Scientist: A glutamate sits between a cysteine and another glutamate on an acidic loop of bacterial dihydrofolate reductase, our target. An antibody Fv is modelled against it.

The target reads: MEIIIIAAIARNRIIGRDGKMPWHIPEELRLFKKTTMGHPLIMGRKTFESFPGPLPGRRHIVLSRNPDYMPRGGEYAASLAAALDLCEEGEKAFIIGGSQIFKQGLAVATGMILTLIHRDAEGDVTFPEFSEQEFIETGRKAYPDCSEPFTVITYRRNTARVET

The starting Fv reads: VH: QVQLKQSGPGLVQPSQSLSITCTVSGFSLTKYSVHWVRQSPGKGLEWLGVIYKAGKTRYNTPFTSRLSINKDNSKSQVFFKMNSLQSNDTAIYYCARLGDGGGQIFAYWGQGTLVTVSA VL: DILLTQSPVILSVSPGERVSFSCRASQSIDDVVHWYQQRTNGSPRLLIKYTDELMDGIPSRFSGSGSGTDFTLSINSVESEDIADYYCQQSYANLPTFGAGTKLELK

Co-folded model of the target and the binder:
Amino acid sequence: MEIIIIAAIARNRIIGRDGKMPWHIPEELRLFKKTTMGHPLIMGRKTFESFPGPLPGRRHIVLSRNPDYMPRGGEYAASLAAALDLCEEGEKAFIIGGSQIFKQGLAVATGMILTLIHRDAEGDVTFPEFSEQEFIETGRKAYPDCSEPFTVITYRRNTARVET
Amino acid sequence: QVQLKQSGPGLVQPSQSLSITCTVSGFSLTKYSVHWVRQSPGKGLEWLGVIYKAGKTRYNTPFTSRLSINKDNSKSQVFFKMNSLQSNDTAIYYCARLGDGGGQIFAYWGQGTLVTVSA
Amino acid sequence: DILLTQSPVILSVSPGERVSFSCRASQSIDDVVHWYQQRTNGSPRLLIKYTDELMDGIPSRFSGSGSGTDFTLSINSVESEDIADYYCQQSYANLPTFGAGTKLELK
Repeated sequence: MEIIIIAAIARNRIIGRDGKMPWHIPEELRLFKKTTMGHPLIMGRKTFESFPGPLPGRRHIVLSRNPDYMPRGGEYAASLAAALDLCEEGEKAFIIGGSQIFKQGLAVATGMILTLIHRDAEGDVTFPEFSEQEFIETGRKAYPDCSEPFTVITYRRNTARVET
Repeated sequence: QVQLKQSGPGLVQPSQSLSITCTVSGFSLTKYSVHWVRQSPGKGLEWLGVIYKAGKTRYNTPFTSRLSINKDNSKSQVFFKMNSLQSNDTAIYYCARLGDGGGQIFAYWGQGTLVTVSA
Repeated sequence: DILLTQSPVILSVSPGERVSFSCRASQSIDDVVHWYQQRTNGSPRLLIKYTDELMDGIPSRFSGSGSGTDFTLSINSVESEDIADYYCQQSYANLPTFGAGTKLELK
């Protein structure tokens, strides 16, 4: 199973402000939809509740420590491991935030798709730091002519043994 | 090669229970879910429920009180049971598996089991 | 629940003719519609996913189009092996639903 972190990150690593993304970039939203369509989305409760409704065509698996939490239009999981148990072995599972879920996801992710927004943003939530020894860039595509310029960077988890 | 084979057709008396065994090959029940869909003259194709790889189930709301799906991973078998059948439960019952690449898209189907509920 | 309405109920065509199957959704489902073929005494066979993505092994005479609420399956030159019932299915919502089908017959 592929376990993929997907996020949009400002130049100063901001991903959120008051529980919302601090930008609106329709081209990036369409790319996110295209990339994730048909695949399960794993997220924290706060991220799920920030949507006006479930995102179409994708299962929503919502992490909460509250066993009584009932995500409307989604599926409850008590842990990231339990969320992954709801996914097929032959599919991609996307970890879409927030910050705490990204931190947990970095330990198990097989890859990442990070969109870099080419400006600083104001906010109170950052994307967690990750090791470039653990994740190797495999691709990069710039989108300079959109509402705001952005670059999509693809990573794979490094499974090669380190030579001495 | 992915295959799903179902136990044969059945005649069921009203208020009795239906049991169907789906035997799978070419994939592991520890890695893939199995779905159930029926096809009836009155309602056409209708999704009934799923058993996930770890054994958790989800049922279509009208069937929650009378549907039970279980499995034996070591035997590669999924067991479908539905209680309290009535004449409008006459249908072809299918087990199915999702395709690779995500989404609730049914790429692999069993041969179907015709179930007739006598009047 | 999302209702899928297929029309017509029956299509009768001659071999070699172009045929189109209509599927209308009760709400916008973007492009999240899939098409199945079912021959007599057979199980459903997935033809197309996501409106226009042809599955491996499906002849190129099959195609799909549409968006939003209106979707079309087309066969550009009908062959005798295409005699079947055709169903659309949505997975836009968590509960998958199917249309009632269109029967294709040859004159």

How do they meet?

Colleague: Every structure and binding effect here is computed, with nothing measured at the bench. I number sequentially along the heavy chain (HC) and light chain (LC). That glutamate is target Glu88, which hydrogen-bonds to HC Ser33. CDR-H1 follows its loop, CDR-H2 covers target Asp85 and Leu86, and CDR-H3 reaches target Gly38 and His39. The LC meets target Lys33, Met37, Pro56 and Gly57.

Scientist: Is the HC G103T variant a weaker or stronger partner than the starting design?

Colleague: Weaker, the predictions suggest. HC Gly103 in CDR-H3 makes a backbone-to-backbone hydrogen bond with target Gly38. With threonine the complex cannot be placed reliably, so its contacts are unknown. Such a close approach may favor glycine's small size and flexibility.

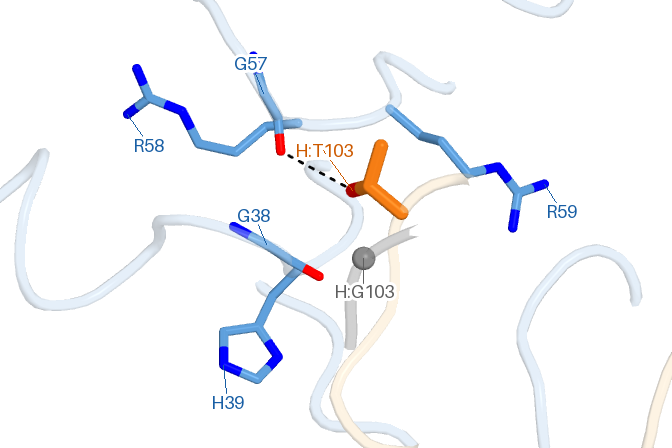
HC G103T near target Gly38, His39 and Gly57 to Arg59, with the old side chain gray, the new one orange and the target blue. Throughout, dashed lines are the polar contacts of just the one model drawn; only those that persist from model to model count as bonds in the text.

Scientist: What's the binding verdict on HC Y52L?

Colleague: Unfavorable: weaker predicted binding. HC Tyr52 in CDR-H2 rests against target Arg59 and Leu86 and hydrogen-bonds to target Glu75. The leucine variant's arrangement is uncertain, but it lacks both the broad ring and the hydroxyl, a plausible reason for the loss.

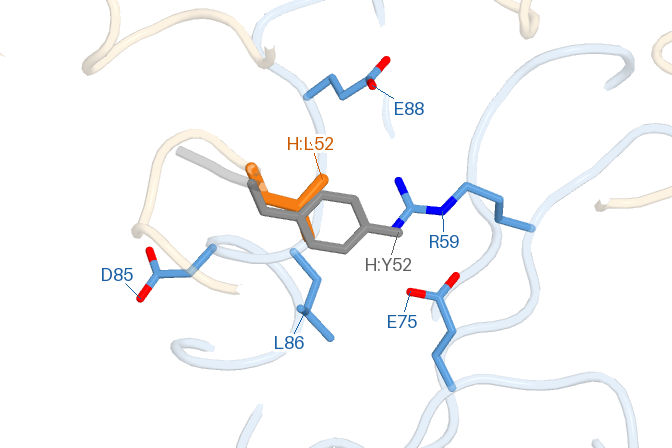
HC Y52L with target Arg59, Glu75, Asp85, Leu86 and Glu88.

Scientist: How does LC D30A affect affinity?

Colleague: Predicted affinity decreases. LC Asp30 in CDR-L1 forms a salt bridge with target Lys33. No dependable structure emerges for alanine, but a methyl group cannot pair with that charge, which suggests the bridge matters.

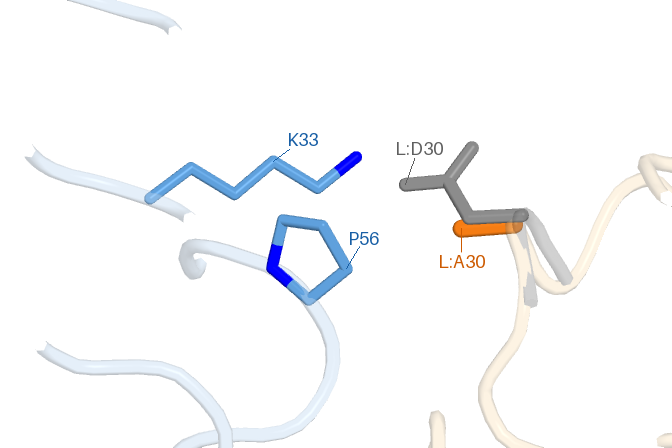
LC D30A, laid onto the earlier design's pose, with target Lys33 and Pro56.

Scientist: Were the binder to carry HC K56H, how would it fare?

Colleague: Likely worse, by prediction. HC Lys56 in CDR-H2 lies against target Leu86, and with histidine the binding geometry is unresolved. A shorter, mostly neutral ring may be a poor replacement for a flexible positive chain beside an acidic surface.

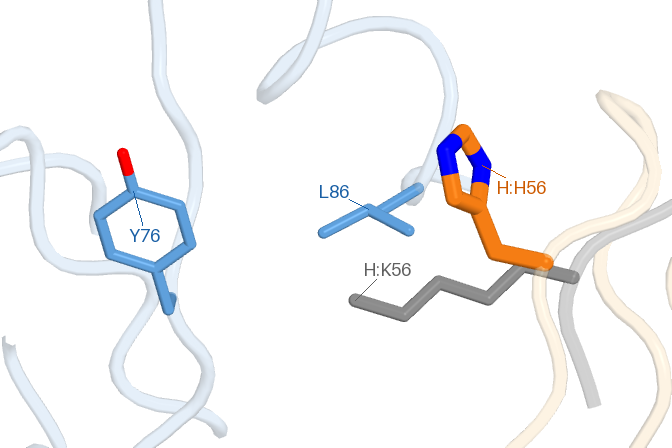
HC K56H with target Tyr76 and Leu86.

Scientist: Could HC K56Y give a tighter hold?

Colleague: No, a looser hold is predicted. Tyrosine could in principle cover target Leu86 as lysine does, yet the complex again has no trustworthy placement. Both rings give up charge and flexibility, and I cannot separate those effects.

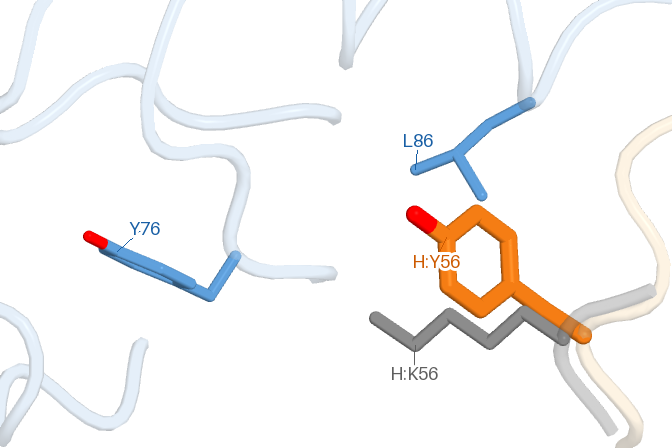
HC K56Y with target Tyr76 and Leu86.

Scientist: Does HC D100E make a weaker or stronger partner?

Colleague: Apparently neither, in the model. HC Asp100 in CDR-H3 only grazes target Gly90, and glutamate does the same. The charge stays and the extra length finds nothing new. The starting design remains the current lead.

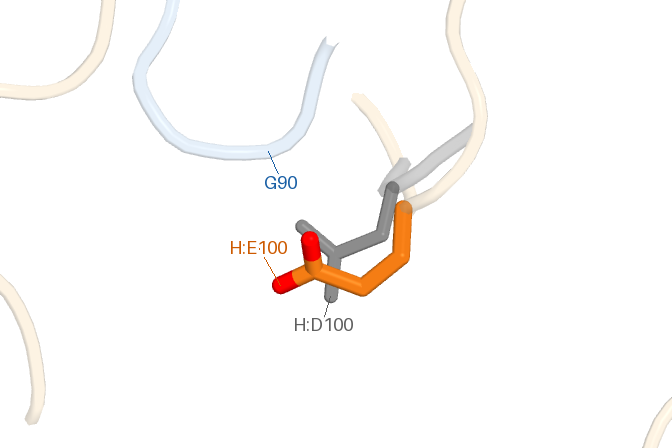
HC D100E with target Gly90.

Scientist: What's the verdict on HC Y32R?

Colleague: Favorable: much stronger predicted binding. HC Tyr32 in CDR-H1 leans on target Gly90, whereas arginine forms a salt bridge with target Glu88. Further bridges appear from HC Lys53 to target Glu89 and from HC Arg58 to target Glu75. A long positive side chain seems to suit the acidic loop, and those other pairings may contribute. This becomes the current lead.

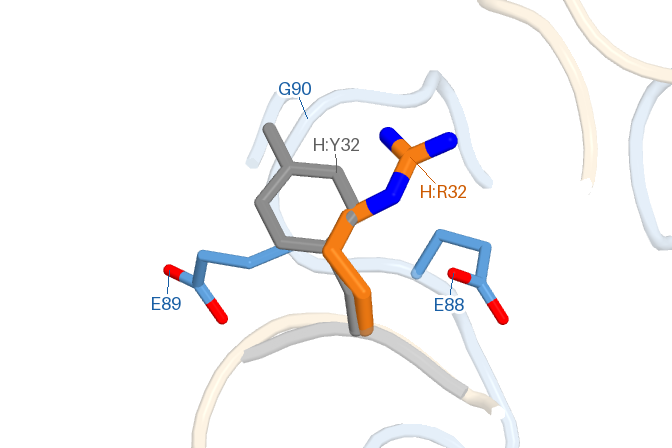
HC Y32R with target Glu88, Glu89 and Gly90.

Scientist: Evaluate adding HC L98R to that.

Colleague: Computed affinity increases. HC Leu98 in CDR-H3 touches target Glu88 but cannot answer its charge. Arginine keeps the contact and forms salt bridges with target Glu88 and Glu91, probably outweighing its closeness to the positive target Arg59.

The neighbors adjust. HC Arg32 gives up target Glu88 to lie against Glu89 and hydrogen-bond to its backbone, while HC Lys53 loses its bridge to Glu89. HC Gly101 picks up a backbone hydrogen bond to target His39. The current lead is now HC Y32R+L98R.

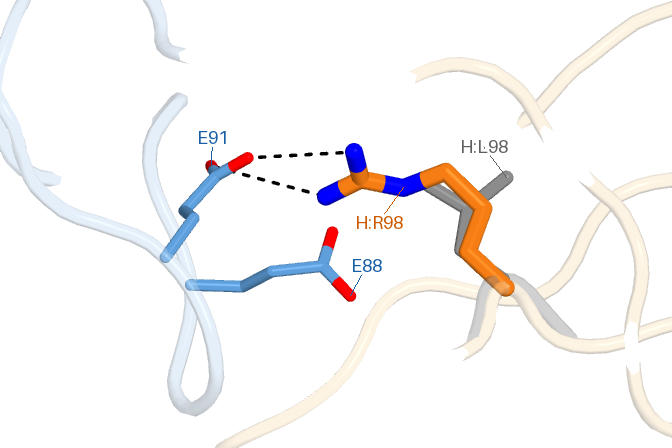
HC L98R with target Glu88 and Glu91.

Scientist: How would HC G103F fare against that lead?

Colleague: Far worse, the predictions say. The ring spreads over target Gly38, Gly57, Arg58 and Arg59, but glycine's backbone bond to Gly38 disappears. So do the HC Gly101 bond to target His39 and the close fit of HC Arg32 against target Glu89. LC Asn94 gains a bond to the target Gly73 backbone, and HC Arg98 no longer crowds target Arg59, yet neither compensates. Bulk here seems to displace the surrounding loops.

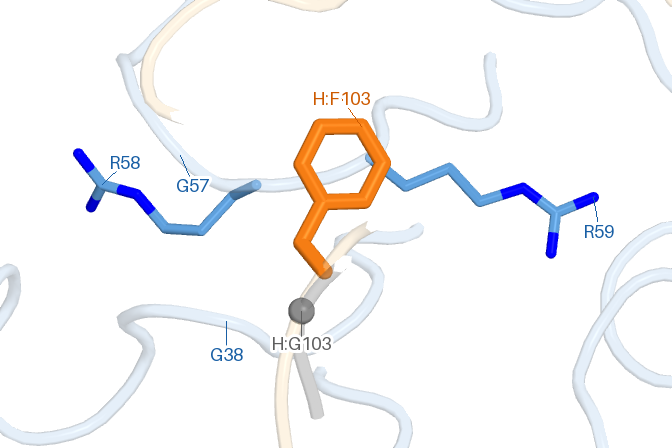
HC G103F with target Gly38, Gly57, Arg58 and Arg59.

Scientist: Could HC G103D tighten the hold?

Colleague: No, the modelled hold is much looser. Aspartate keeps the backbone bond to target Gly38 and nestles against it, so that bond alone is not enough. HC Gly101 loses target His39, and HC Arg32 swings from target Glu89 back to Glu88. Even a modest side chain appears to disturb the fit.

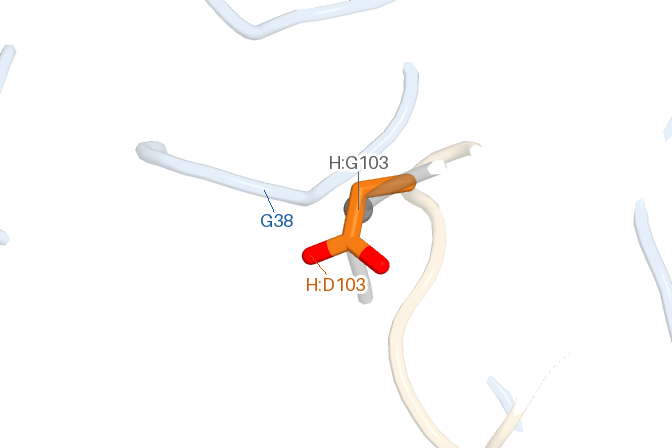
HC G103D with target Gly38.

Scientist: Is HC A54G a weaker or stronger partner?

Colleague: Neither, as far as the predictions show. HC Ala54 in CDR-H2 sits against target Asp85, and glycine only brushes it. That methyl contact apparently contributes little. The current lead keeps alanine.

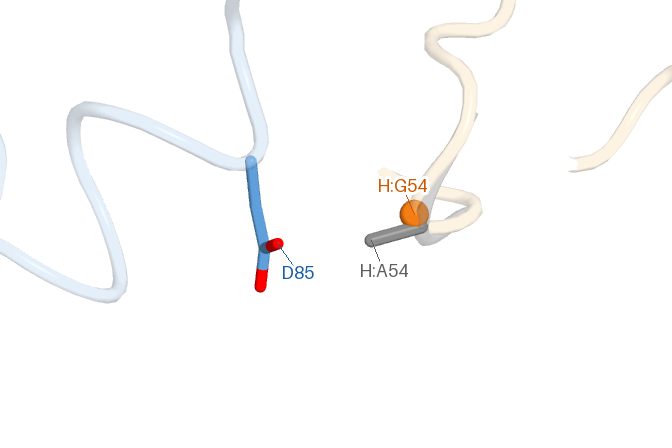
HC A54G with target Asp85.

Scientist: And the verdict on HC G103Y?

Colleague: Unfavorable: much weaker predicted binding. Like phenylalanine, tyrosine trades the backbone bond for contact with target Gly38 and Gly57 to Arg59. HC Arg98 settles against target Glu91, but HC Tyr52 loses its hydrogen bonds to target Arg59 and Glu75 and its contact with Leu86. The added ring seems to cost an established anchor.

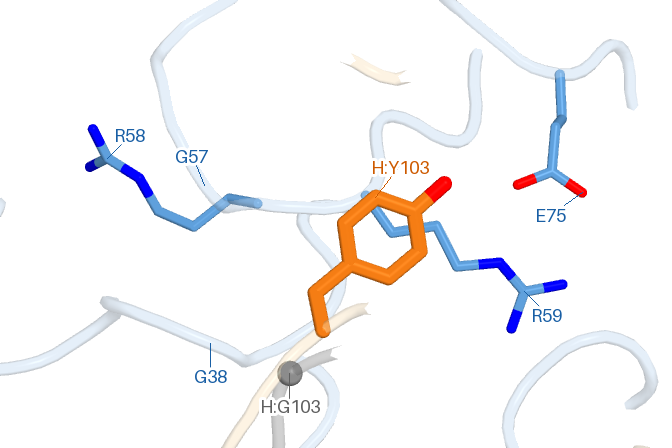
HC G103Y with target Gly38, Gly57, Arg58, Arg59 and Glu75.

Scientist: What does HC G103P do to affinity?

Colleague: Predicted affinity falls sharply, and the model cannot settle on a bound arrangement. Proline restricts the backbone and has no amide hydrogen to donate. Together with the other replacements, this suggests that the approach to target Gly38 needs glycine's compactness or conformational freedom.

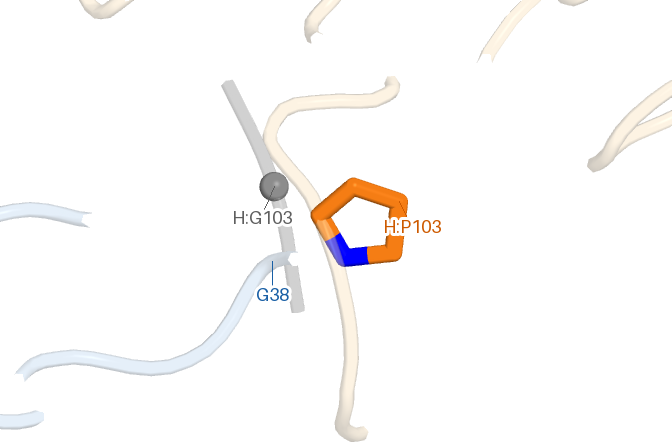
HC G103P with target Gly38.

Scientist: Were the binder to carry HC D100L, how would it compare?

Colleague: It is expected to do far worse. Aspartate's glancing contact with target Gly90 gives way to no persistent contact at all. HC Ser33 loses its backbone bond to target Glu88, and HC Arg32 leaves target Glu89 for Glu88. The faint direct contact cannot explain so large a drop. Since glutamate is tolerated in the starting design, an acidic group here may help organize the binder's own loops.

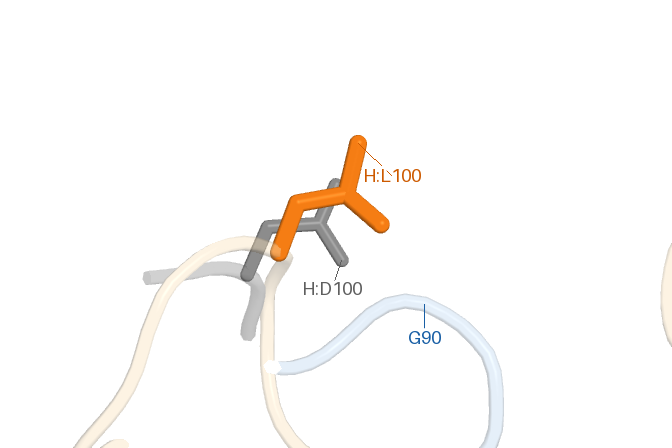
HC D100L with target Gly90.

Scientist: Could HC Y52G give a firmer grip?

Colleague: No, the predicted grip is looser. Glycine keeps none of tyrosine's contacts with target Arg59, Glu75 and Leu86. HC Ala54 also leaves target Asp85, and HC Arg58 loses its bridge to target Glu75. HC Arg32 gains a bridge to target Glu89 and HC Lys53 meets target Glu88, without making up the difference. As with leucine, losing the ring and hydroxyl probably leaves CDR-H2 less well supported.

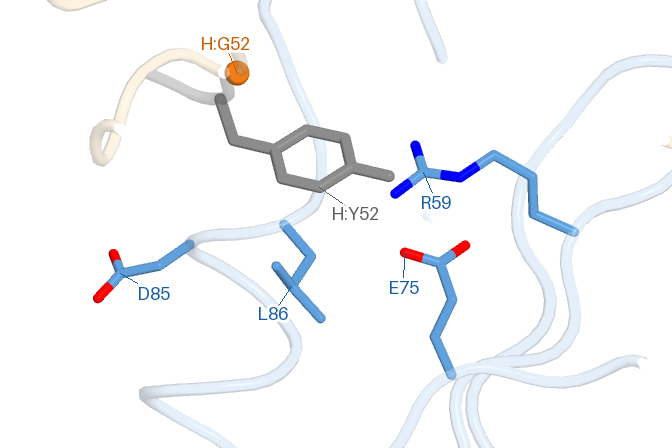
HC Y52G with target Arg59, Glu75, Asp85 and Leu86.

Scientist: Is HC Q104W a weaker or stronger partner?

Colleague: Stronger, it appears from the model. HC Gln104 in CDR-H3 hardly reaches target Arg59, while tryptophan lies against it. A broad aromatic face suits arginine, possibly through a cation-pi interaction. HC Arg32 adds a salt bridge to target Glu89, and HC Arg98 fits against target Glu91 and no longer sits close to Arg59. The HC Gly101 bond to target His39 is lost, so it seems dispensable. This substitution joins the current lead.

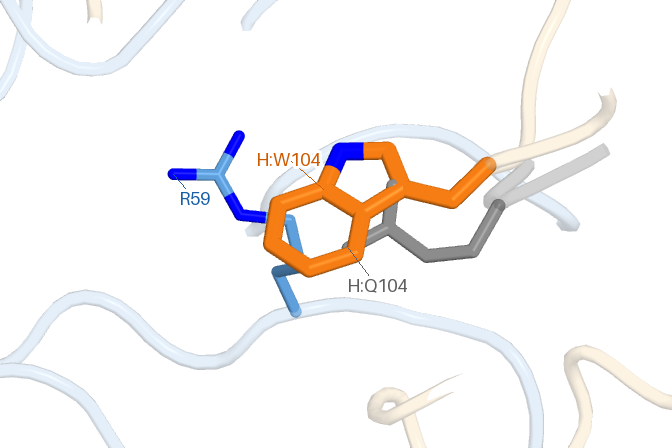
HC Q104W with target Arg59.

Scientist: Which design comes out best overall?

Colleague: HC Y32R+L98R+Q104W, with a confidently modelled interface and far stronger predicted binding than the start.

Its sequence is: VH: QVQLKQSGPGLVQPSQSLSITCTVSGFSLTKRSVHWVRQSPGKGLEWLGVIYKAGKTRYNTPFTSRLSINKDNSKSQVFFKMNSLQSNDTAIYYCARRGDGGGWIFAYWGQGTLVTVSA VL: DILLTQSPVILSVSPGERVSFSCRASQSIDDVVHWYQQRTNGSPRLLIKYTDELMDGIPSRFSGSGSGTDFTLSINSVESEDIADYYCQQSYANLPTFGAGTKLELK

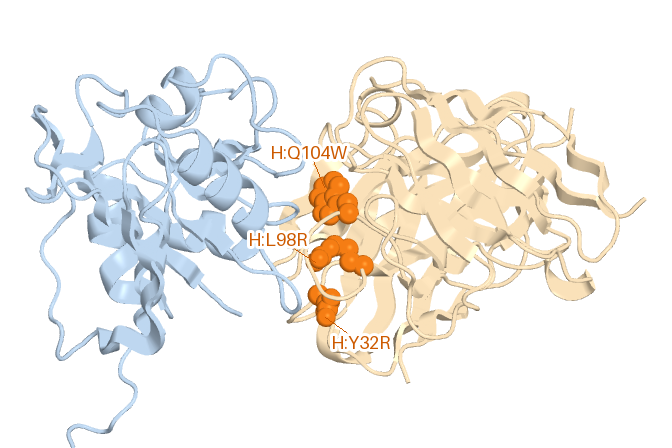
The whole final complex, with the target pale blue, the binder pale orange and the side chains that differ from the start as orange spheres.

Scientist: So what does this target want from a binder?

Colleague: The predictions favor arginines at HC 32 and 98 facing target Glu88, Glu89 and Glu91, with HC Ser33 hydrogen-bonding alongside. Around target Arg59 they favor aromatics: tryptophan at HC 104 and tyrosine at HC 52, which also reaches target Glu75 and Leu86. They favor keeping lysine at HC 56, aspartate at LC 30 opposite target Lys33, and glycine at HC 103 against target Gly38. HC 54 accepts alanine or glycine, and HC 100 appears to prefer an acid.

They argue against rings at HC 56, leucine at HC 100, and stripping HC 52 of its ring or LC 30 of its charge. Above all, avoid replacing HC Gly103, where even variants that touch more of the target are predicted to bind much more weakly.